A helical minibinder on a DUF1858 protein from Thermoflexus

The starting design is a 94-residue minibinder that lays its second, third and fourth helices against a DUF1858 domain-containing protein from Thermoflexus.

Target sequence: MIDPEWSIEELMERYPASREILVRYGMWCPVCTLSGLETLADAARVYGVEIERLIREIESKARASS

Starting design: SRRDEQAELILKILRDKAKAMKFSDEKIKQVERFYLRTLIVFEKKKISAEEAEELKEKVREEVEAIKDEDERELGEVLLEAFDYAVEIVKAAEN

Co-folded model of the target and the binder:
Amino acid sequence: MIDPEWSIEELMERYPASREILVRYGMWCPVCTLSGLETLADAARVYGVEIERLIREIESKARASS
Amino acid sequence: SRRDEQAELILKILRDKAKAMKFSDEKIKQVERFYLRTLIVFEKKKISAEEAEELKEKVREEVEAIKDEDERELGEVLLEAFDYAVEIVKAAEN
Repeated sequence: MIDPEWSIEELMERYPASREILVRYGMWCPVCTLSGLETLADAARVYGVEIERLIREIESKARASS
Repeated sequence: SRRDEQAELILKILRDKAKAMKFSDEKIKQVERFYLRTLIVFEKKKISAEEAEELKEKVREEVEAIKDEDERELGEVLLEAFDYAVEIVKAAEN
């Protein structure tokens, strides 16, 4: 289960499938220095992305990959 | 408030620079969003001026490692945006 307070780095480590979803939402950035400090919830807010939908898409993709 | 006005001023500076460099609207938004994300992290994690300088060196290293010329150009403006955030923290400690 994905926690909105995880860092982006922790999300990508636990759910590698999240990378494709983040890219699709336009949350791409060539500089990733802060990914270990920034939470998923905070990043989603800056990008105007609805966090619950984002989480559901990531969890769904992870299940399909297993 | 004064913090809101300062953030808007720096956003305008970054936006004007990105426009002068002929960045697309998407790249301009990436610069603005990166600046805002940095400020949020600095405030939420209570990053000190010394820690901010250390993080800036890591950002510089990451930008210098970018191979693609267009992405490196974007990365250089992102580093400048990061530097503005660092200067805010340094000013607050003085």

The binder's second helix runs past target Leu37, Glu38, Asp42, Val46 and Tyr47, while its third and fourth meet the target loop from Trp28 to Leu34. All structures here are computed, and every effect on binding is a judgment drawn from a structure prediction model's rating of the interface, not a measurement. Each design is compared with the baseline, the best design up to that point.

The first design combines K58R and E62G. Binder Lys58 only grazes target Thr33, whereas Glu62 lies against target Val31 and Cys32 and hydrogen bonds to the Cys32 and Thr33 backbone and the Thr33 side chain. The pair is expected to hurt badly, and the model cannot place the binder reliably. Glycine has no side chain to make those bonds, a likely cause, though the edits are not separated.

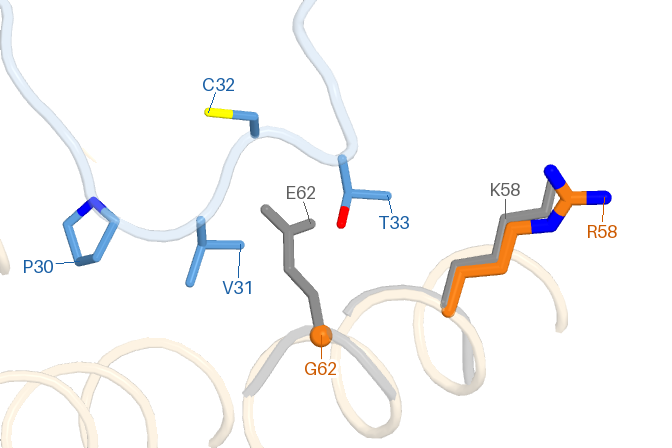
E62G and K58R laid onto the baseline pose near target Pro30 to Thr33, with old side chains gray, new ones orange and target residues blue. Dashes in these pictures mark polar contacts in a single prediction; only those that persist from model to model count as bonds in the text.

Next come V59E and L74W, where binder Val59 touches target Val31 and Thr33, and Leu74 rests on target Pro30. This design is less likely to bind, by the model. Glu59 adds hydrogen bonds to Thr33 and Trp74 reaches target Cys29, but binder Phe34 loses target Val31 and Lys44 loses its salt bridge to target Glu5. The larger side chains may unsettle the fit.

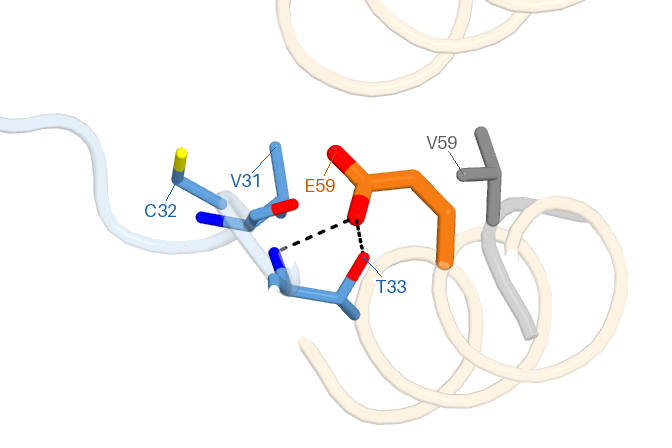
V59E beside target Val31, Cys32 and Thr33.

E62D and L74V shorten the binder's Glu62, bonded to target Cys32 and Thr33, and its Leu74, on target Pro30. Together they are predicted to weaken binding. Asp62 keeps the hydrogen bonds but fits less closely against Cys32, Val74 has no steady contact, and binder Thr38 and Phe82 leave target Leu34. Lost reach at either site could be responsible.

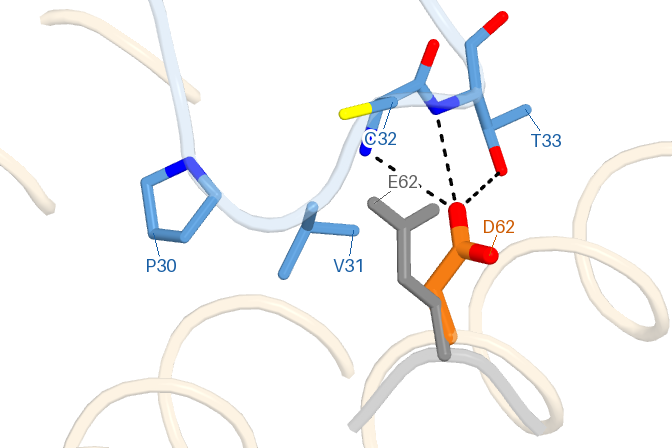
E62D with target Pro30, Val31, Cys32 and Thr33.

E62I alone puts a branched hydrocarbon in place of the glutamate that bonds to target Cys32 and Thr33. The edit is expected to hurt, and no dependable pose emerges. Isoleucine could cover target Val31 but cannot accept hydrogen bonds, which suggests that this loop needs a polar partner.

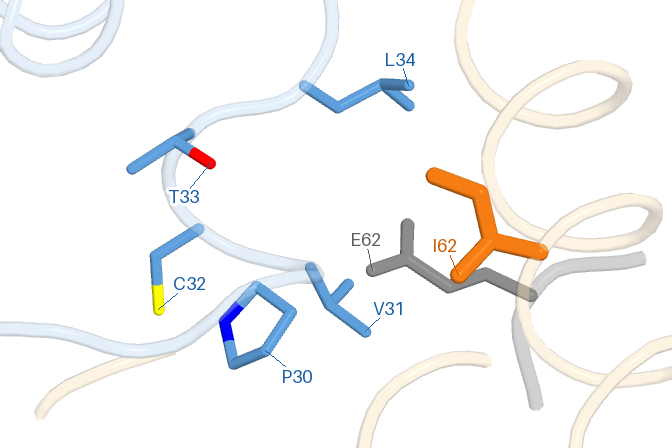
E62I beside the target loop from Pro30 to Leu34.

R33S and R37K replace binder arginines that both lie against target Val46 and Tyr47. Arg37 also forms a salt bridge with target Glu38 and a hydrogen bond to Tyr47. Predicted binding is about the same, so the baseline stays. Ser33 still touches Tyr47 and Lys37 keeps the salt bridge, so the charge pair may matter more than the lost contacts.

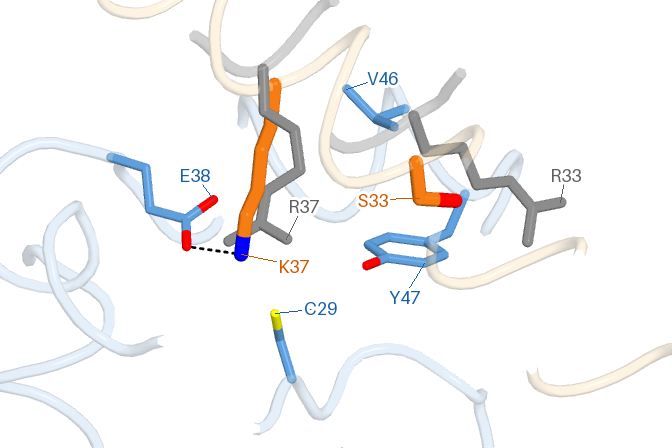
R37K and R33S among target Cys29, Glu38, Val46 and Tyr47.

Another design pairs R37F with L78W, replacing the binder's partner for target Glu38 and a leucine that touches target Pro30 and Val31. By the model, it is less likely to bind, and its placement is uncertain. Phenylalanine cannot form the salt bridge and tryptophan may crowd the loop; either could account for the result.

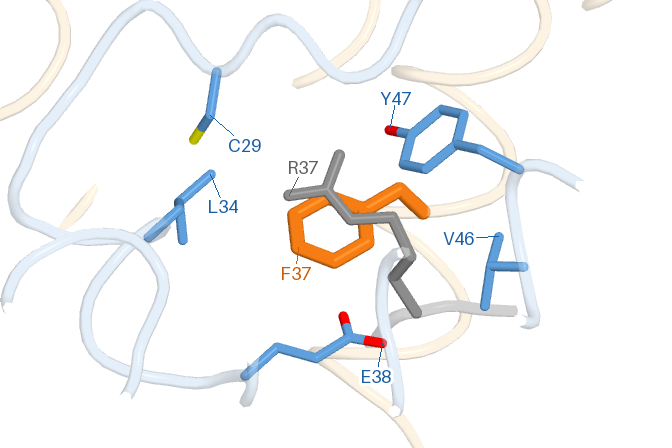
R37F with target Cys29, Leu34, Glu38, Val46 and Tyr47.

R33E and E62K reverse the charges of binder Arg33, on target Val46 and Tyr47, and Glu62, at target Cys32 and Thr33. The prediction is much weaker binding, with no trustworthy pose. Lysine donates hydrogen bonds where glutamate accepts them, so it probably suits the loop's backbone NH groups poorly. Glu33 may add to the damage.

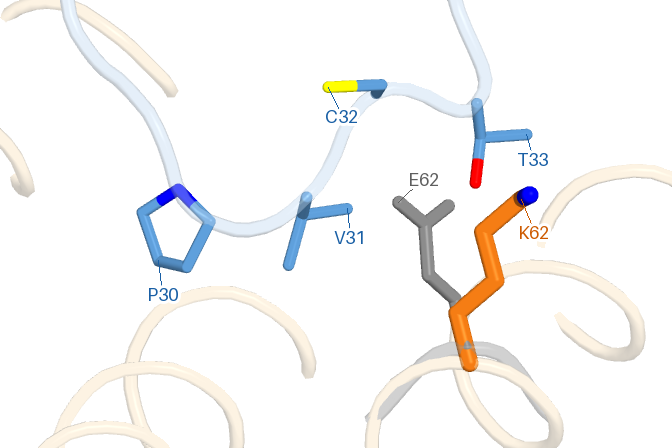
E62K laid onto the baseline pose beside target Pro30 to Thr33.

L9I and V89I change residues in the binder's first and fourth helices that have no steady contact with the target. They are expected to make little difference and are not kept. Neither isoleucine engages the target, as is reasonable for mild edits away from the interface.

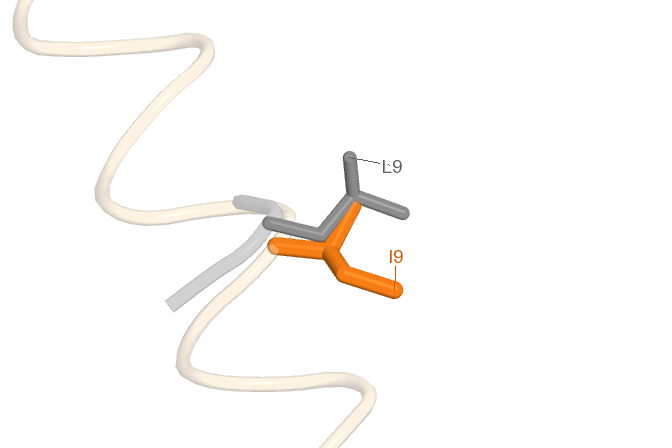
L9I, with no target residue close enough to be drawn.

K45F changes binder Lys45, which leans on target Leu37. It is predicted to weaken binding, and the model settles on no clear arrangement. Although a ring might seem a natural neighbor for leucine, this site may prefer a flexible chain with a charged tip that can face water.

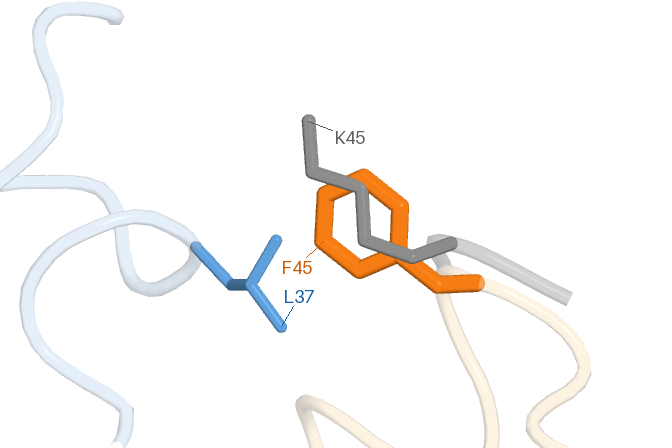
K45F next to target Leu37.

With R33Y and L39M, the edits fall on binder Arg33, against target Val46 and Tyr47, and Leu39, which has no steady target contact. The pair is expected to help and becomes the baseline. Tyr33 touches the same residues, plausibly offering them a broader, more rigid surface. Met39 stays out of the interface but could act through the binder's fold, so the credit cannot be assigned.

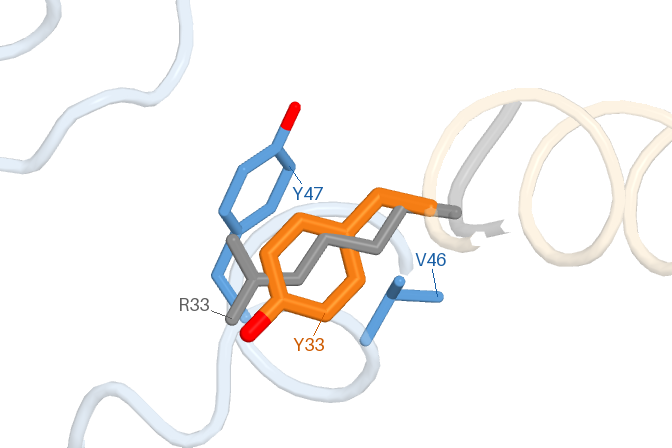
R33Y against target Val46 and Tyr47.

E71M replaces a glutamate in the binder's fourth helix that only brushes target Pro30. The model finds this design more likely to bind, and the edit is carried forward. Met71 settles onto Pro30, and binder Glu26 gains contact with target Trp28. A pliable nonpolar chain probably suits the proline ring better than a carboxylate does.

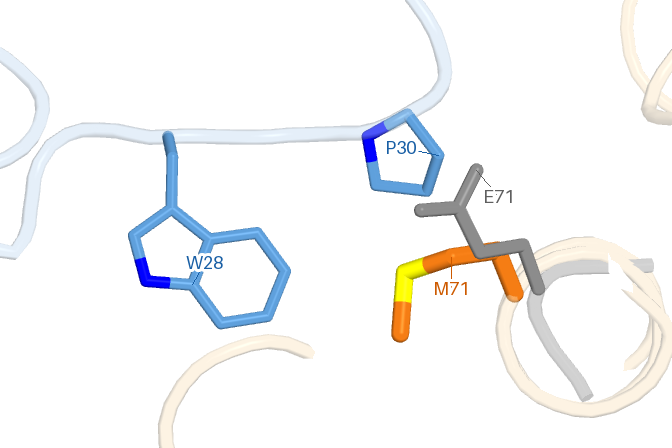
E71M near target Trp28 and Pro30.

I40V and K45L alter binder Ile40, beside target Asp42, and Lys45, on target Leu37. They are expected to hurt. Both new residues keep those partners, but farther away binder Glu26 slips off target Trp28 and Gln30 trades hydrogen bonds to target Gly26 and Tyr47 for one to the Trp28 backbone. The local contacts do not explain the loss, though it echoes the other nonpolar edit at position 45.

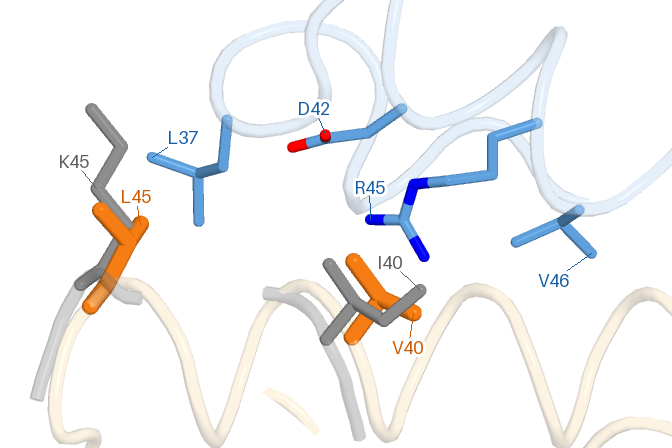
I40V and K45L with target Leu37, Asp42, Arg45 and Val46.

K58R returns, now with V59I. Binder Lys58 is barely within reach of target Thr33, while Val59 contacts both Thr33 and target Val31. These edits are predicted to strengthen binding and join the baseline. Arg58 and Ile59 both press on Thr33, although Ile59 gives up Val31. Binder Phe34 takes over target Leu34 from Thr38 and Val41, and Leu55 reaches target Leu37. Fuller coverage of Thr33 may be the reason, and the result points to E62G as the trouble in the first design.

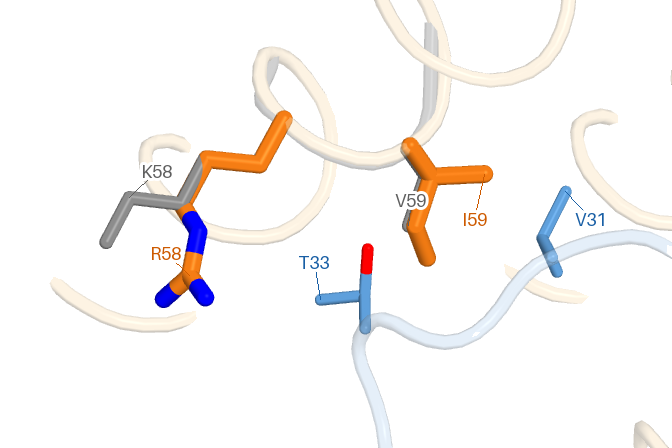
V59I and K58R beside target Val31 and Thr33.

Y33F removes the hydroxyl from the binder ring on target Val46 and Tyr47, and E62Q turns the carboxylate at target Cys32 and Thr33 into an amide. The design is far less likely to bind, by the model, and has no reliable pose. Given the other edits at position 62, the lost negative charge is the stronger suspect, but the hydroxyl is not tested separately.

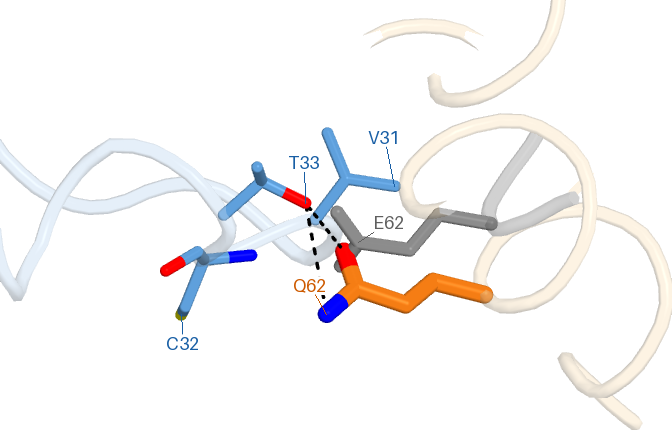
E62Q with target Val31, Cys32 and Thr33.

L74N changes binder Leu74, which in this baseline touches target Trp28 as well as Pro30. A large weakening of binding is predicted. Asn74 scarcely meets Pro30, and binder Glu26 and Gln30 lose their hydrogen bonds to target Trp28 and Gly26. Leucine seems to supply a nonpolar surface of the size these rings need, which also fits the designs with valine and tryptophan here.

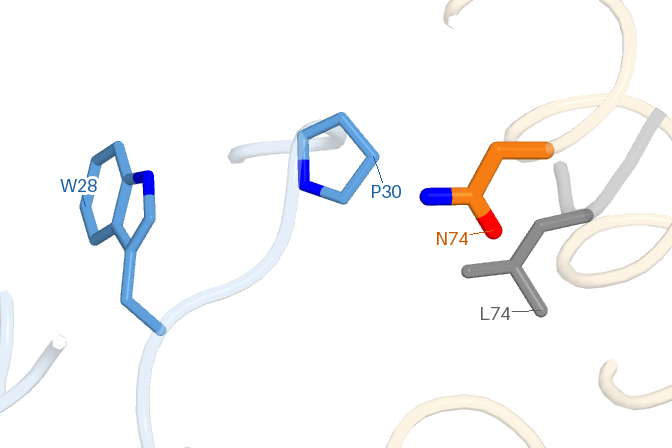
L74N near target Trp28 and Pro30.

Y33W and V41N replace binder Tyr33, on target Val46 and Tyr47, and Val41, against target Leu37 and Glu38. The combination is expected to hurt greatly, and the binder's position becomes uncertain. Tryptophan may be too bulky, or asparagine too polar beside Leu37.

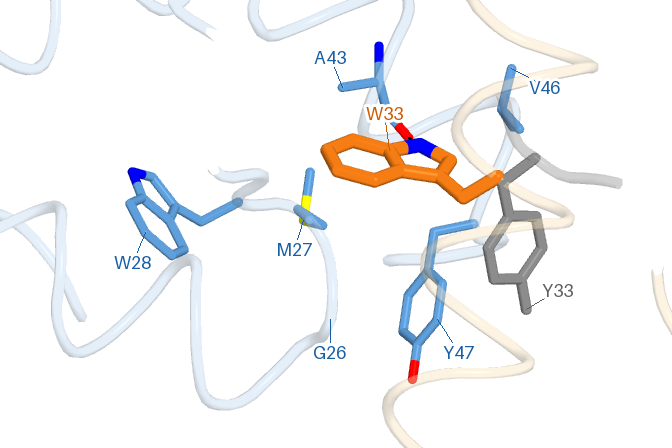
Y33W among target Gly26, Met27, Trp28, Ala43, Val46 and Tyr47.

The best design overall carries R33Y, L39M, K58R, V59I and E71M. It is far more likely to bind than the start, by the model, and its predicted interface is confident.

Final design: SRRDEQAELILKILRDKAKAMKFSDEKIKQVEYFYLRTMIVFEKKKISAEEAEELKERIREEVEAIKDEDMRELGEVLLEAFDYAVEIVKAAEN

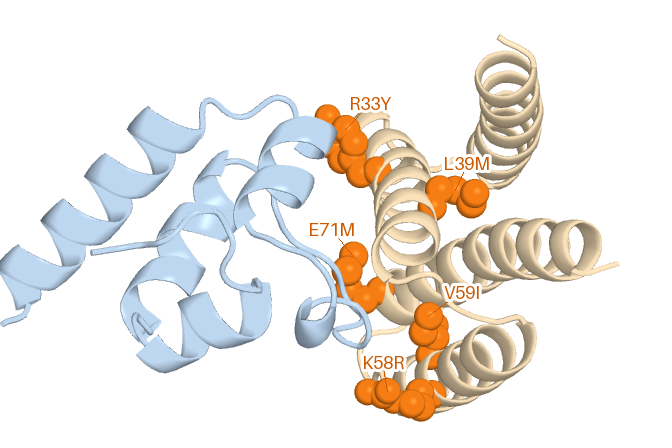
The final complex, with the target pale blue, the binder pale orange and side chains that differ from the start as orange spheres.

The predictions favor a binder that meets the target's Trp28 to Leu34 loop with both nonpolar surface and hydrogen bond acceptors. They favor glutamate at binder position 62, facing target Cys32 and Thr33, since every design that replaces it fares worse, even with aspartate or glutamine. Medium-sized nonpolar side chains, Met71 and Leu74, suit target Pro30, with Leu78 alongside, while Arg58 and Ile59 are favored as a pair over target Thr33.

Along the second helix, the predictions favor Tyr33, introduced with Met39, against target Val46 and Tyr47, a positive charge at position 37 for target Glu38, and keeping Val41 and Lys45 by target Leu37. They argue most directly against isoleucine at 62, asparagine at 74 and phenylalanine at 45. On the evidence of paired edits alone, they also discourage tryptophan at 33, 74 or 78, a nonpolar residue at 37 and a polar one at 41.